A surface made largely of small side chains gives a binder little to grip, and any charged groups around it must either find partners or stay in water. This was the problem posed by a mostly helical site on an HPt domain-containing protein from Sphingomonadales, where alanines, serines and a few larger hydrophobic residues lay among arginines and acidic side chains.

The target sequence was: MRDEKDGMLVVRAELSDRLDSLQRAMARAQVRDFSQRIAAIRTMAAAYGMIPVVCLCDAFDRAVRAQPRGCPAGLYFERLRDAIGCQAQGEEASEALLASISIRLRA

The starting design, a 78-residue minibinder, was: MSREEQKRVLKEEVEYHVRRGRYGDAIDALEAEINATGRDDEDVQKILKAAKRAKARGDDARLIQILIASALEAILPS

Modelled complex:
């Protein structure tokens, strides 16, 4: 029982570390392999059933590909941190978190 | 009361409920505003539906707070 909770804390910490590293690299314009790095985060999230993180990774990758120089990456990083930090589950939470980004983009 | 004052009052009411952890009251205030104004944006409806279900399930308070804030932002654009 408690080993499962401790294991998820480690996973969440690792995902957060990878996300922070990617954000720092993007802020310095030093990312040459964004799709590979976001896919690695997605793969780890998928292995642990973190569906909202998976969905946000896919949306982020698509946004960067569509607008490499104009992508509002901060919105995606913010929602990804929220998804990693909370116990959101399932496609409804994923759709709602994605909708929150869409609303922010249109504001 | 002007529309700007009405928006400010709603924002303060919702934020007050959220600070006290009364997420149901915050959601009710948002629904009342949506019903009064006829706002039917698909994204707003998705967010409110998710907030109501997350509260009913007892999901992480952080998720509920994010959804409430997003719905408020959608209803009261700057």
């Amino acid at each position: 029982m408690r080993d499962e909770k401790d294991g998820m804390l480690v996973v969440r910490a690792e995902l957060s570390d990878r996300l922070d590293s990617l954000q720092r690299a993007m802020a310095r314009a030093q990312v040459r392999d964004f799709s590979q790095r976001i896919a690695a985060i997605r793969t780890m999230a998928a292995a642990y059933g973190m569906i909202p993180v998976v969905c946000l990774c896919d949306a982020f990758d698509r946004a960067v590909r569509a607008q490499p120089r104009g992508c509002p990456a901060g919105l995606y990083f913010e929602r990804l941190r929220d998804a990693i930090g909370c116990q959101a589950q399932g496609e409804e939470a994923s759709e709602a978190l994605l909708a929150s980004i869409s609303i922010r983009l249109r504001a | 009361m002007s529309r700007e004052e009405q928006k400010r009052v709603l924002k303060e009411e919702v934020e007050y409920h959220v600070r006290r952890g009364r997420y149901g009251d915050a959601i009710d205030a948002l629904e009342a505003e949506i019903n009064a104004t006829g706002r039917d944006d698909e994204d707003v409806q998705k967010i409110l539906k998710a907030a109501k279900r997350a509260k009913a399930r007892g999901d992480d308070a952080r998720l509920i707070q994010i959804l409430i804030a997003s719905a408020l932002e959608a209803i009261l654009p700057s």

All structures, and all gains, losses and ties in affinity, were computed rather than measured. Each candidate carried replacements in the binder and was compared with its parent sequence, the best design up to that point.

## Candidate 1: D41→M

Replacing the loop residue D41 with methionine left predicted affinity about the same. The aspartate had formed a salt bridge with target R106, whereas M41 found no steady partner. Elsewhere, binder L63 and I66 gained packing against target L97, while binder A50 and R53 lost theirs against target E92. The salt bridge appeared dispensable here, and the starting design remained the parent.

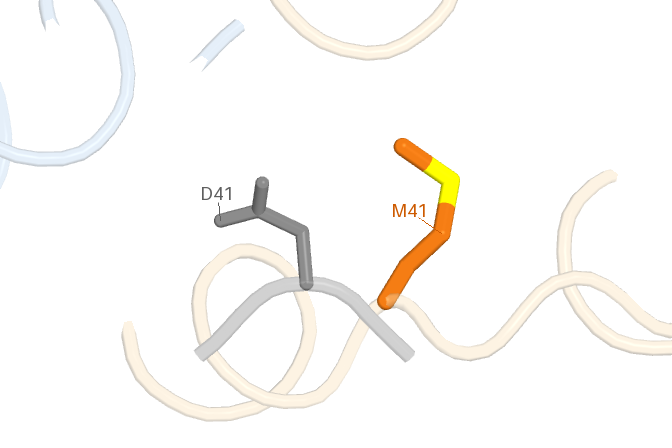
D41→M, with the old binder laid onto the new pose, the old side chain gray and the new one orange; target residues, blue in close-ups, are too distant to appear here. These views use one predicted model apiece and draw its polar contacts as dashes; only those that persist from model to model count as bonds in the text.

## Candidate 2: K46→R, R62→K, L63→E

With K46→R in helix 3 and R62→K and L63→E in helix 4, predicted affinity was far lower. No reliable pose was obtained. In the parent, K46 had grazed target A96, R62 had hydrogen-bonded to the backbone of target G85, and L63 had rested against target A88 and A93. Burying a carboxylate between those alanines was a plausible cost, but the replacements were not tested separately.

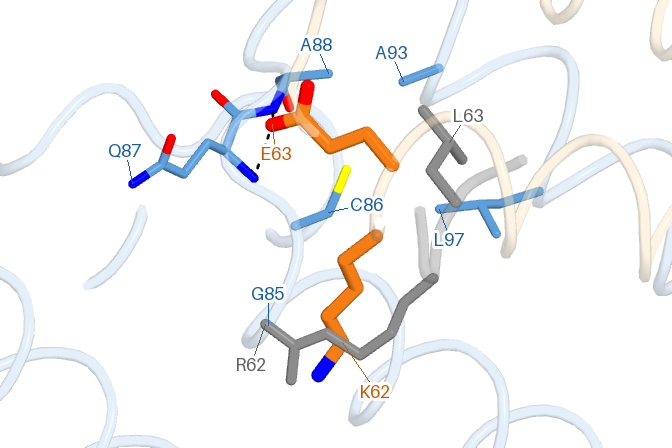
L63→E and R62→K, with target G85, C86, Q87, A88, A93 and L97.

## Candidate 3: L63→Y

The helix 4 replacement L63→Y gave far higher predicted affinity. Tyrosine kept the leucine's contacts with target A88 and A93 and also reached target C86. Its broad ring probably covered the junction of the target's loop and helix more fully, outweighing the loss of the hydrogen bond between binder R62 and target G85. This candidate became the parent sequence.

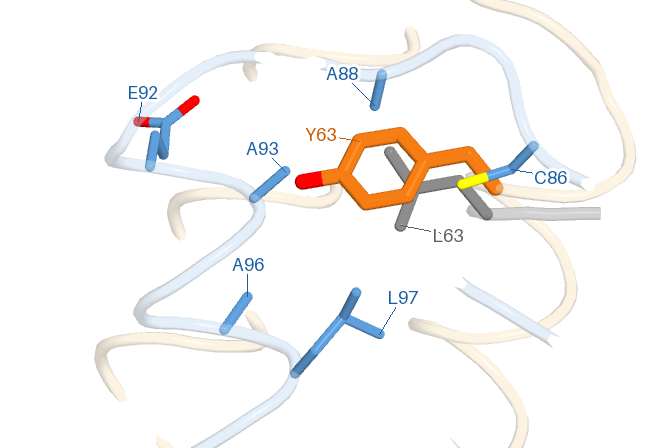
L63→Y among target C86, A88, E92, A93, A96 and L97.

## Candidate 4: Y63→M

Predicted affinity was far lower after Y63→M. Methionine touched the same target residues as tyrosine, C86, A88 and A93, so the identity of the partners did not explain the difference. A rigid, flat ring may have fitted this patch better than a slender, flexible chain. Y63 was retained.

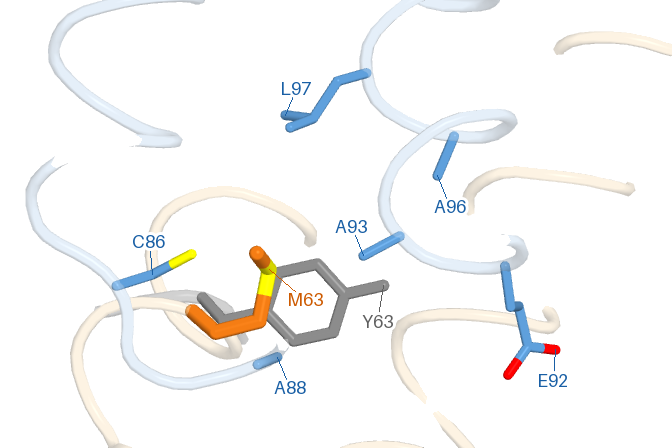
Y63→M beside target C86, A88, A93 and their neighbours.

## Candidate 5: D43→A, A50→L, A74→R

Combining D43→A and A50→L in helix 3 with A74→R in helix 4 made predicted affinity far lower. The binder could not be placed with confidence. Alanine could not supply the salt bridge that D43 had made with target R106, leucine added bulk beside target E92, and arginine put a long, charged chain where A74 had met target I103. Any of these could have contributed.

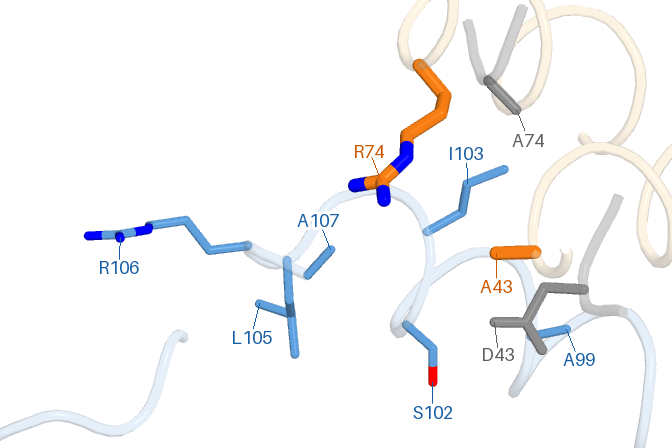
D43→A and A74→R, with target A99, I103, R106 and A107 among the residues drawn.

## Candidate 6: D43→S

The single replacement D43→S resulted in lower predicted affinity. Serine preserved the packing against target A99 and I103 but lost the salt bridge to target R106. Since no other contact changed, the negative charge was the likely advantage of aspartate.

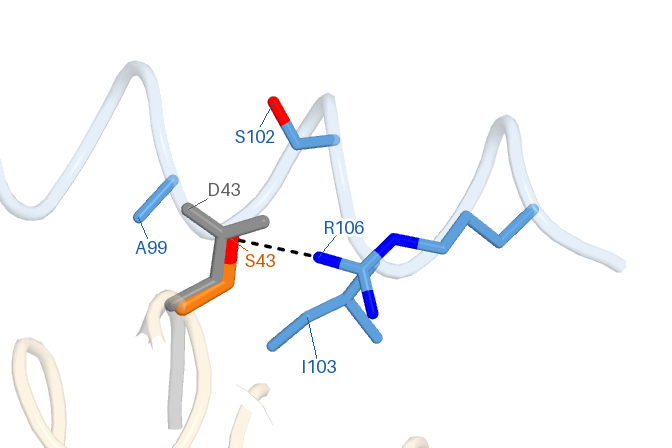
D43→S next to target A99, S102, I103 and R106.

## Candidate 7: A50→I

Predicted affinity was essentially unchanged by A50→I. Alanine had contacted target E92, and isoleucine extended to target A96 as well. Binder R62 regained its hydrogen bond to the backbone of target G85, while binder R53 stopped packing against target E92. These shifts may have offset one another, and the parent kept A50.

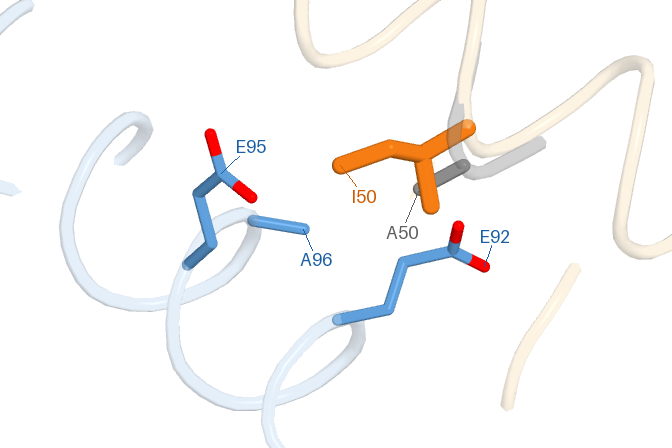
A50→I facing target E92, E95 and A96.

## Candidate 8: L67→Y

For L67→Y, in helix 4, predicted affinity was far lower. Leucine had only brushed target A96, whereas tyrosine packed against it. Binder I47 also gained contact with that alanine, and binder Y63 reached target L97 and hydrogen-bonded to the backbone of target A88. However, binder A50 lost contact with target E92, and binder D60 lost its hydrogen bond to target Q87. The added contacts did not account for the outcome, although the larger ring may have forced a less favorable seating of the helices.

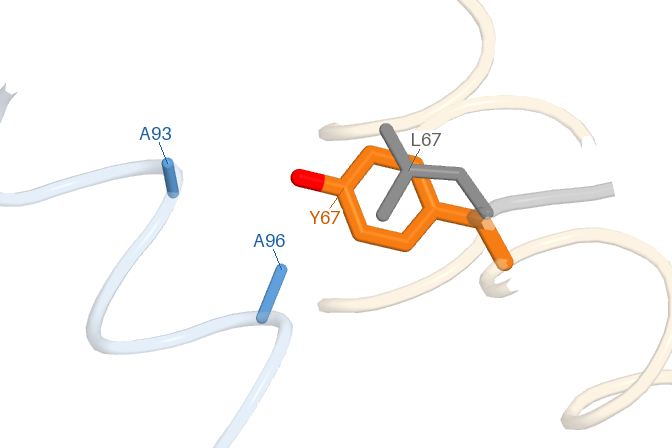
L67→Y opposite target A93 and A96.

## Candidate 9: A50→E, L67→Y, A74→M

A candidate carrying A50→E, L67→Y and A74→M had far lower predicted affinity than the parent. Its binding geometry was uncertain. L67→Y had already been unfavorable alone, and glutamate at position 50 would have brought a like charge toward target E92. The effect of methionine, where A74 had touched target I103, could not be separated from these.

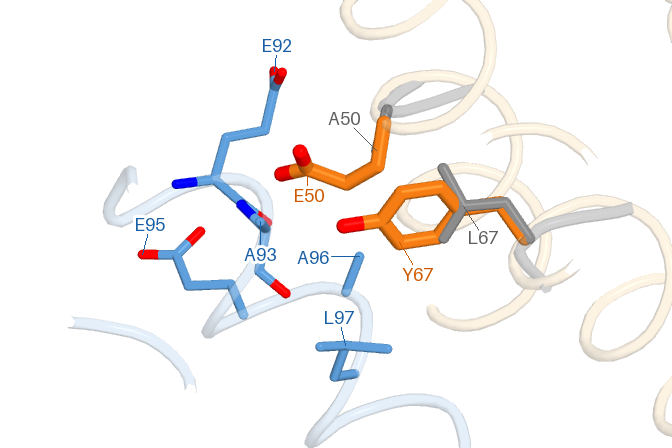
A50→E and L67→Y, with the variant laid onto the earlier design's pose near target E92, A93, E95, A96 and L97.

## Candidate 10: E73→D

Shortening a helix 4 side chain through E73→D left predicted affinity at about the parent's level. Both acids lay against target R104 and formed a salt bridge with it, suggesting that the flexible arginine could accommodate either length. The parent kept E73.

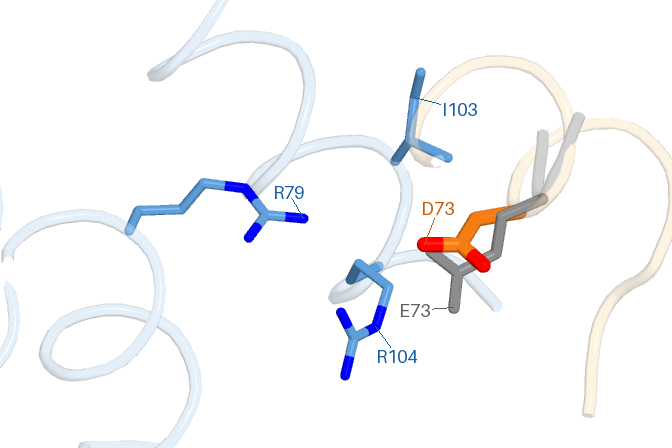
E73→D with target R79, I103 and R104.

## Candidate 11: A50→R

After A50→R, predicted affinity was far lower. Arginine might have been expected to pair with target E92, against which the alanine had packed, but no dependable pose emerged. Because isoleucine had been tolerated here, the difficulty probably lay in arginine's length or charge, and not simply in its being larger than alanine.

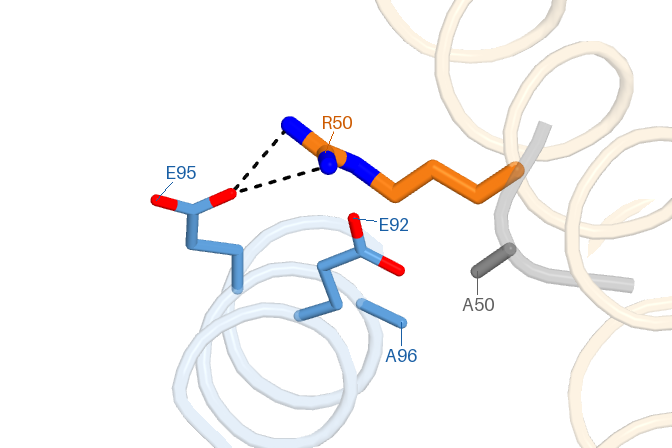
A50→R near target E92, E95 and A96.

## Candidate 12: D41→E

The loop replacement D41→E made little difference to predicted affinity. Despite keeping the charge, glutamate did not maintain the salt bridge to target R106, and binder R53 lost its packing against target E92. As with methionine, the loop's ion pair seemed unnecessary. The replacement was not carried forward.

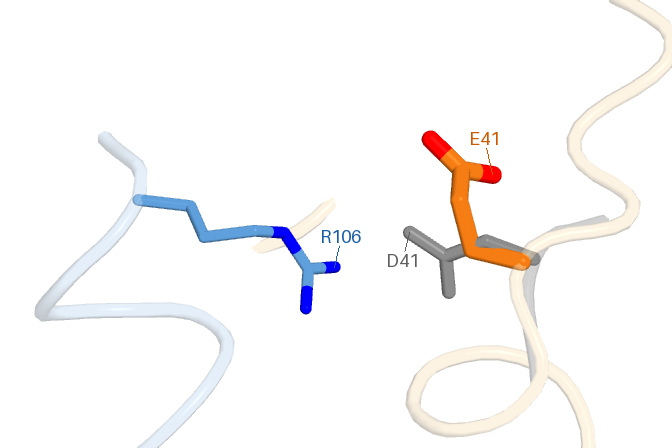
D41→E and target R106.

## Candidate 13: D41→I

At the same position, D41→I gave far lower predicted affinity. Isoleucine lost the salt bridge to target R106 and made no lasting contact, but methionine and glutamate had done likewise without penalty. Contacts therefore did not explain the result. One possibility was that isoleucine, which branches next to the backbone, suited the loop's conformation poorly.

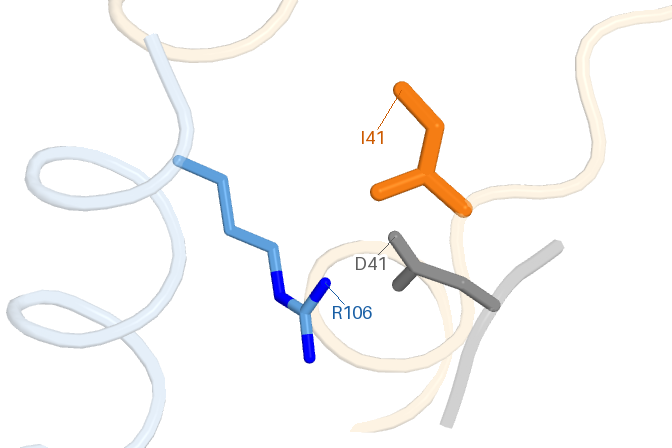
D41→I and target R106.

## Candidate 14: D43→I

Predicted affinity was lower with D43→I. Isoleucine still lay against target A99 and I103 but could not pair with target R106. Binder Y63 gained contacts with target A96 and L97, and binder I66 with target L97, while binder I47 lost target S100. Together with the serine variant, this suggested that neither a small polar group nor a hydrophobic one could substitute for the carboxylate.

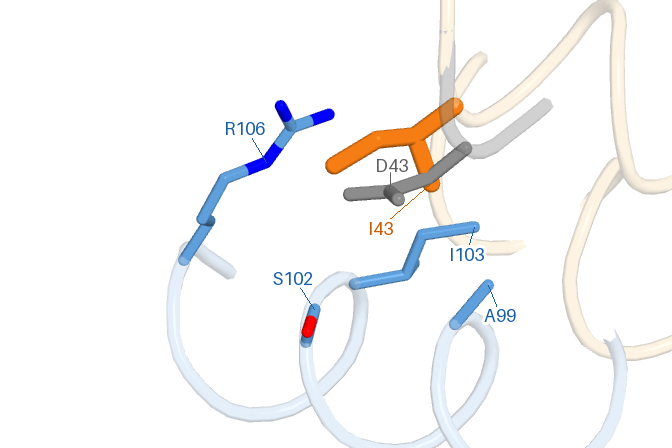
D43→I alongside target A99, S102, I103 and R106.

## Candidate 15: R53→Y, R62→I, Y63→I

Together, R53→Y, R62→I and Y63→I yielded far lower predicted affinity. The complex could not be modelled reliably. The replacements removed an arginine that had paired with target E92, another that had rested on target G85, and the ring that had covered target C86, A88 and A93. Earlier results at position 63 made loss of the tyrosine a likely contributor, though its share was unknown.

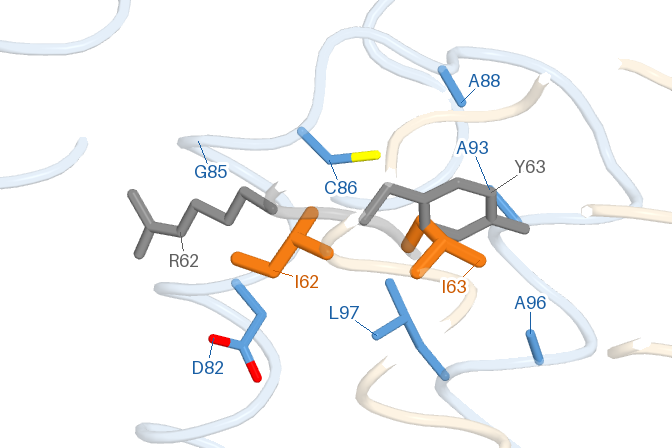
Y63→I and R62→I, with target residues including D82, G85, C86, A88 and A93.

## Candidate 16: D60→A

With D60→A, in the loop between helices 3 and 4, predicted affinity stayed about level. Aspartate had touched target C86 and Q87 and hydrogen-bonded to the backbone of the latter, whereas alanine made no steady contact. Those interactions may have been worth little more than the contacts with water that they displaced. D60 stayed in the parent.

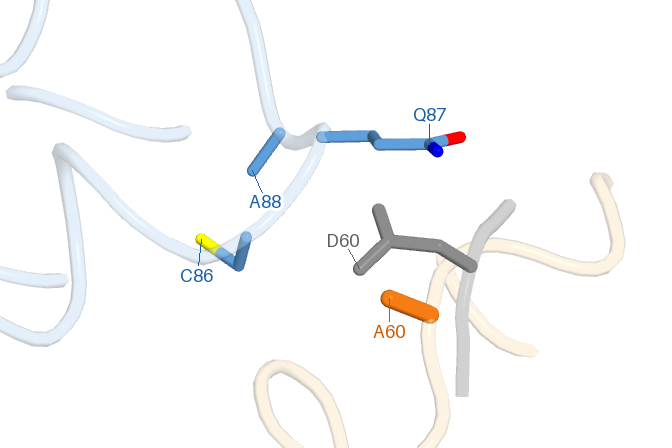
D60→A beside target C86, Q87 and A88.

## Candidate 17: S70→L

Predicted affinity was far higher when S70→L was introduced in helix 4. Serine had scarcely reached target R79 and S100, while leucine packed against both and against target L97. It probably filled an underoccupied space with nonpolar surface. Binder I47 gained contact with target A96, and binder I66 with target C86. The improvement came even though binder D60 lost its hydrogen bond to target Q87 and binder E73 approached the like charge of target E78. This candidate, carrying Y63 and L70, became the parent sequence.

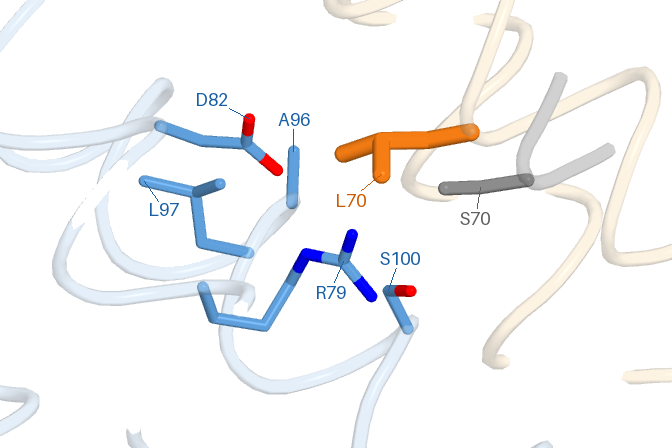
S70→L among target R79, D82, A96, L97 and S100.

## Candidate 18: R53→V, L70→G, A74→S

The combination of R53→V, L70→G and A74→S left predicted affinity far lower. Valine lost the salt bridge to target E92 and only skimmed that residue. Glycine gave up the leucine's packing and may also have destabilized helix 4, while serine still touched target I103. The contacts of binder I47 with target A96 and binder I66 with target C86 disappeared too. The result was consistent with a major role for L70 but did not isolate it.

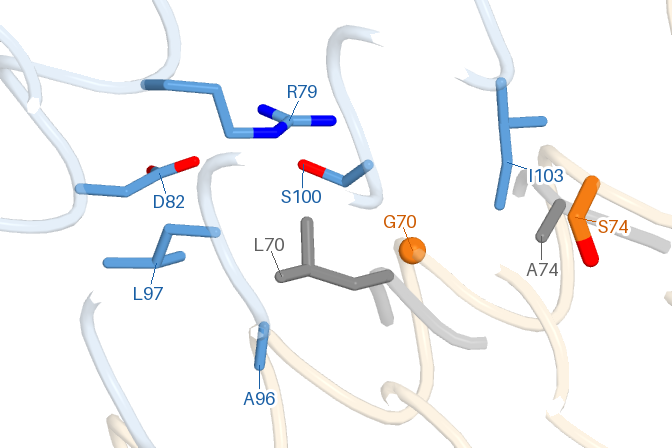
L70→G and A74→S, with target R79, D82, A96, L97, S100 and I103.

## Candidate 19: K55→H, D60→E, P77→V

With K55→H, D60→E and P77→V, predicted affinity was higher. Position 55, in helix 3, had no steady target contact before or after. In the loop, D60 had touched only target Q87, whereas the longer glutamate also reached target C86 and restored the hydrogen bond to the Q87 backbone. At the end of helix 4, valine met target A107, where proline had made no lasting contact. Either new interaction could have helped, but neither was tested alone, and all three replacements were kept.

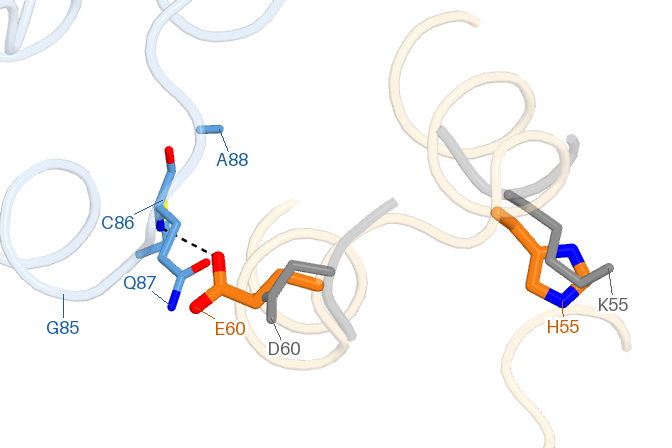
D60→E and K55→H, with target G85, C86, Q87 and A88.

## The best design and the preferences of the site

Candidate 19 was the best design overall. It differed from the start by K55→H, D60→E, L63→Y, S70→L and P77→V, had far higher predicted affinity, and formed a confidently modelled interface.

Its sequence was: MSREEQKRVLKEEVEYHVRRGRYGDAIDALEAEINATGRDDEDVQKILKAAKRAHARGDEARYIQILIALALEAILVS

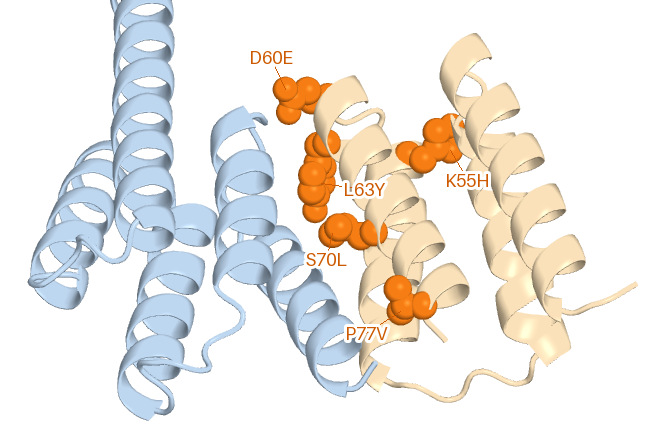
The whole final complex, with the target pale blue, the binder pale orange and the side chains that differ from the start as orange spheres.

The predictions favored, above all, large uncharged side chains at two positions in binder helix 4: tyrosine at 63, over target C86, A88 and A93, and leucine at 70, against target R79, L97 and S100. Binder I47, I66 and A74 supplied the surrounding nonpolar packing. Glutamate at 60 and valine at 77 extended the contact at either end, although they were favored only as part of a group.

Among the binder's charges, the clearest preference was for aspartate at 43, paired with target R106. Either acid served at 73, opposite target R104. Binder R53 and R57 both paired with target E92, but neither was varied alone. The polar contacts of binder D41 and D60 could be lost without an evident cost in predicted affinity.

The replacements to avoid, according to the predictions, were methionine or a return to leucine at 63, serine or isoleucine at 43, tyrosine at 67, arginine at 50 and isoleucine in the loop at 41. Added bulk was thus favored at 63 and 70, where there appeared to be room for it, and was neutral or costly at 50 and 67, beside target A96.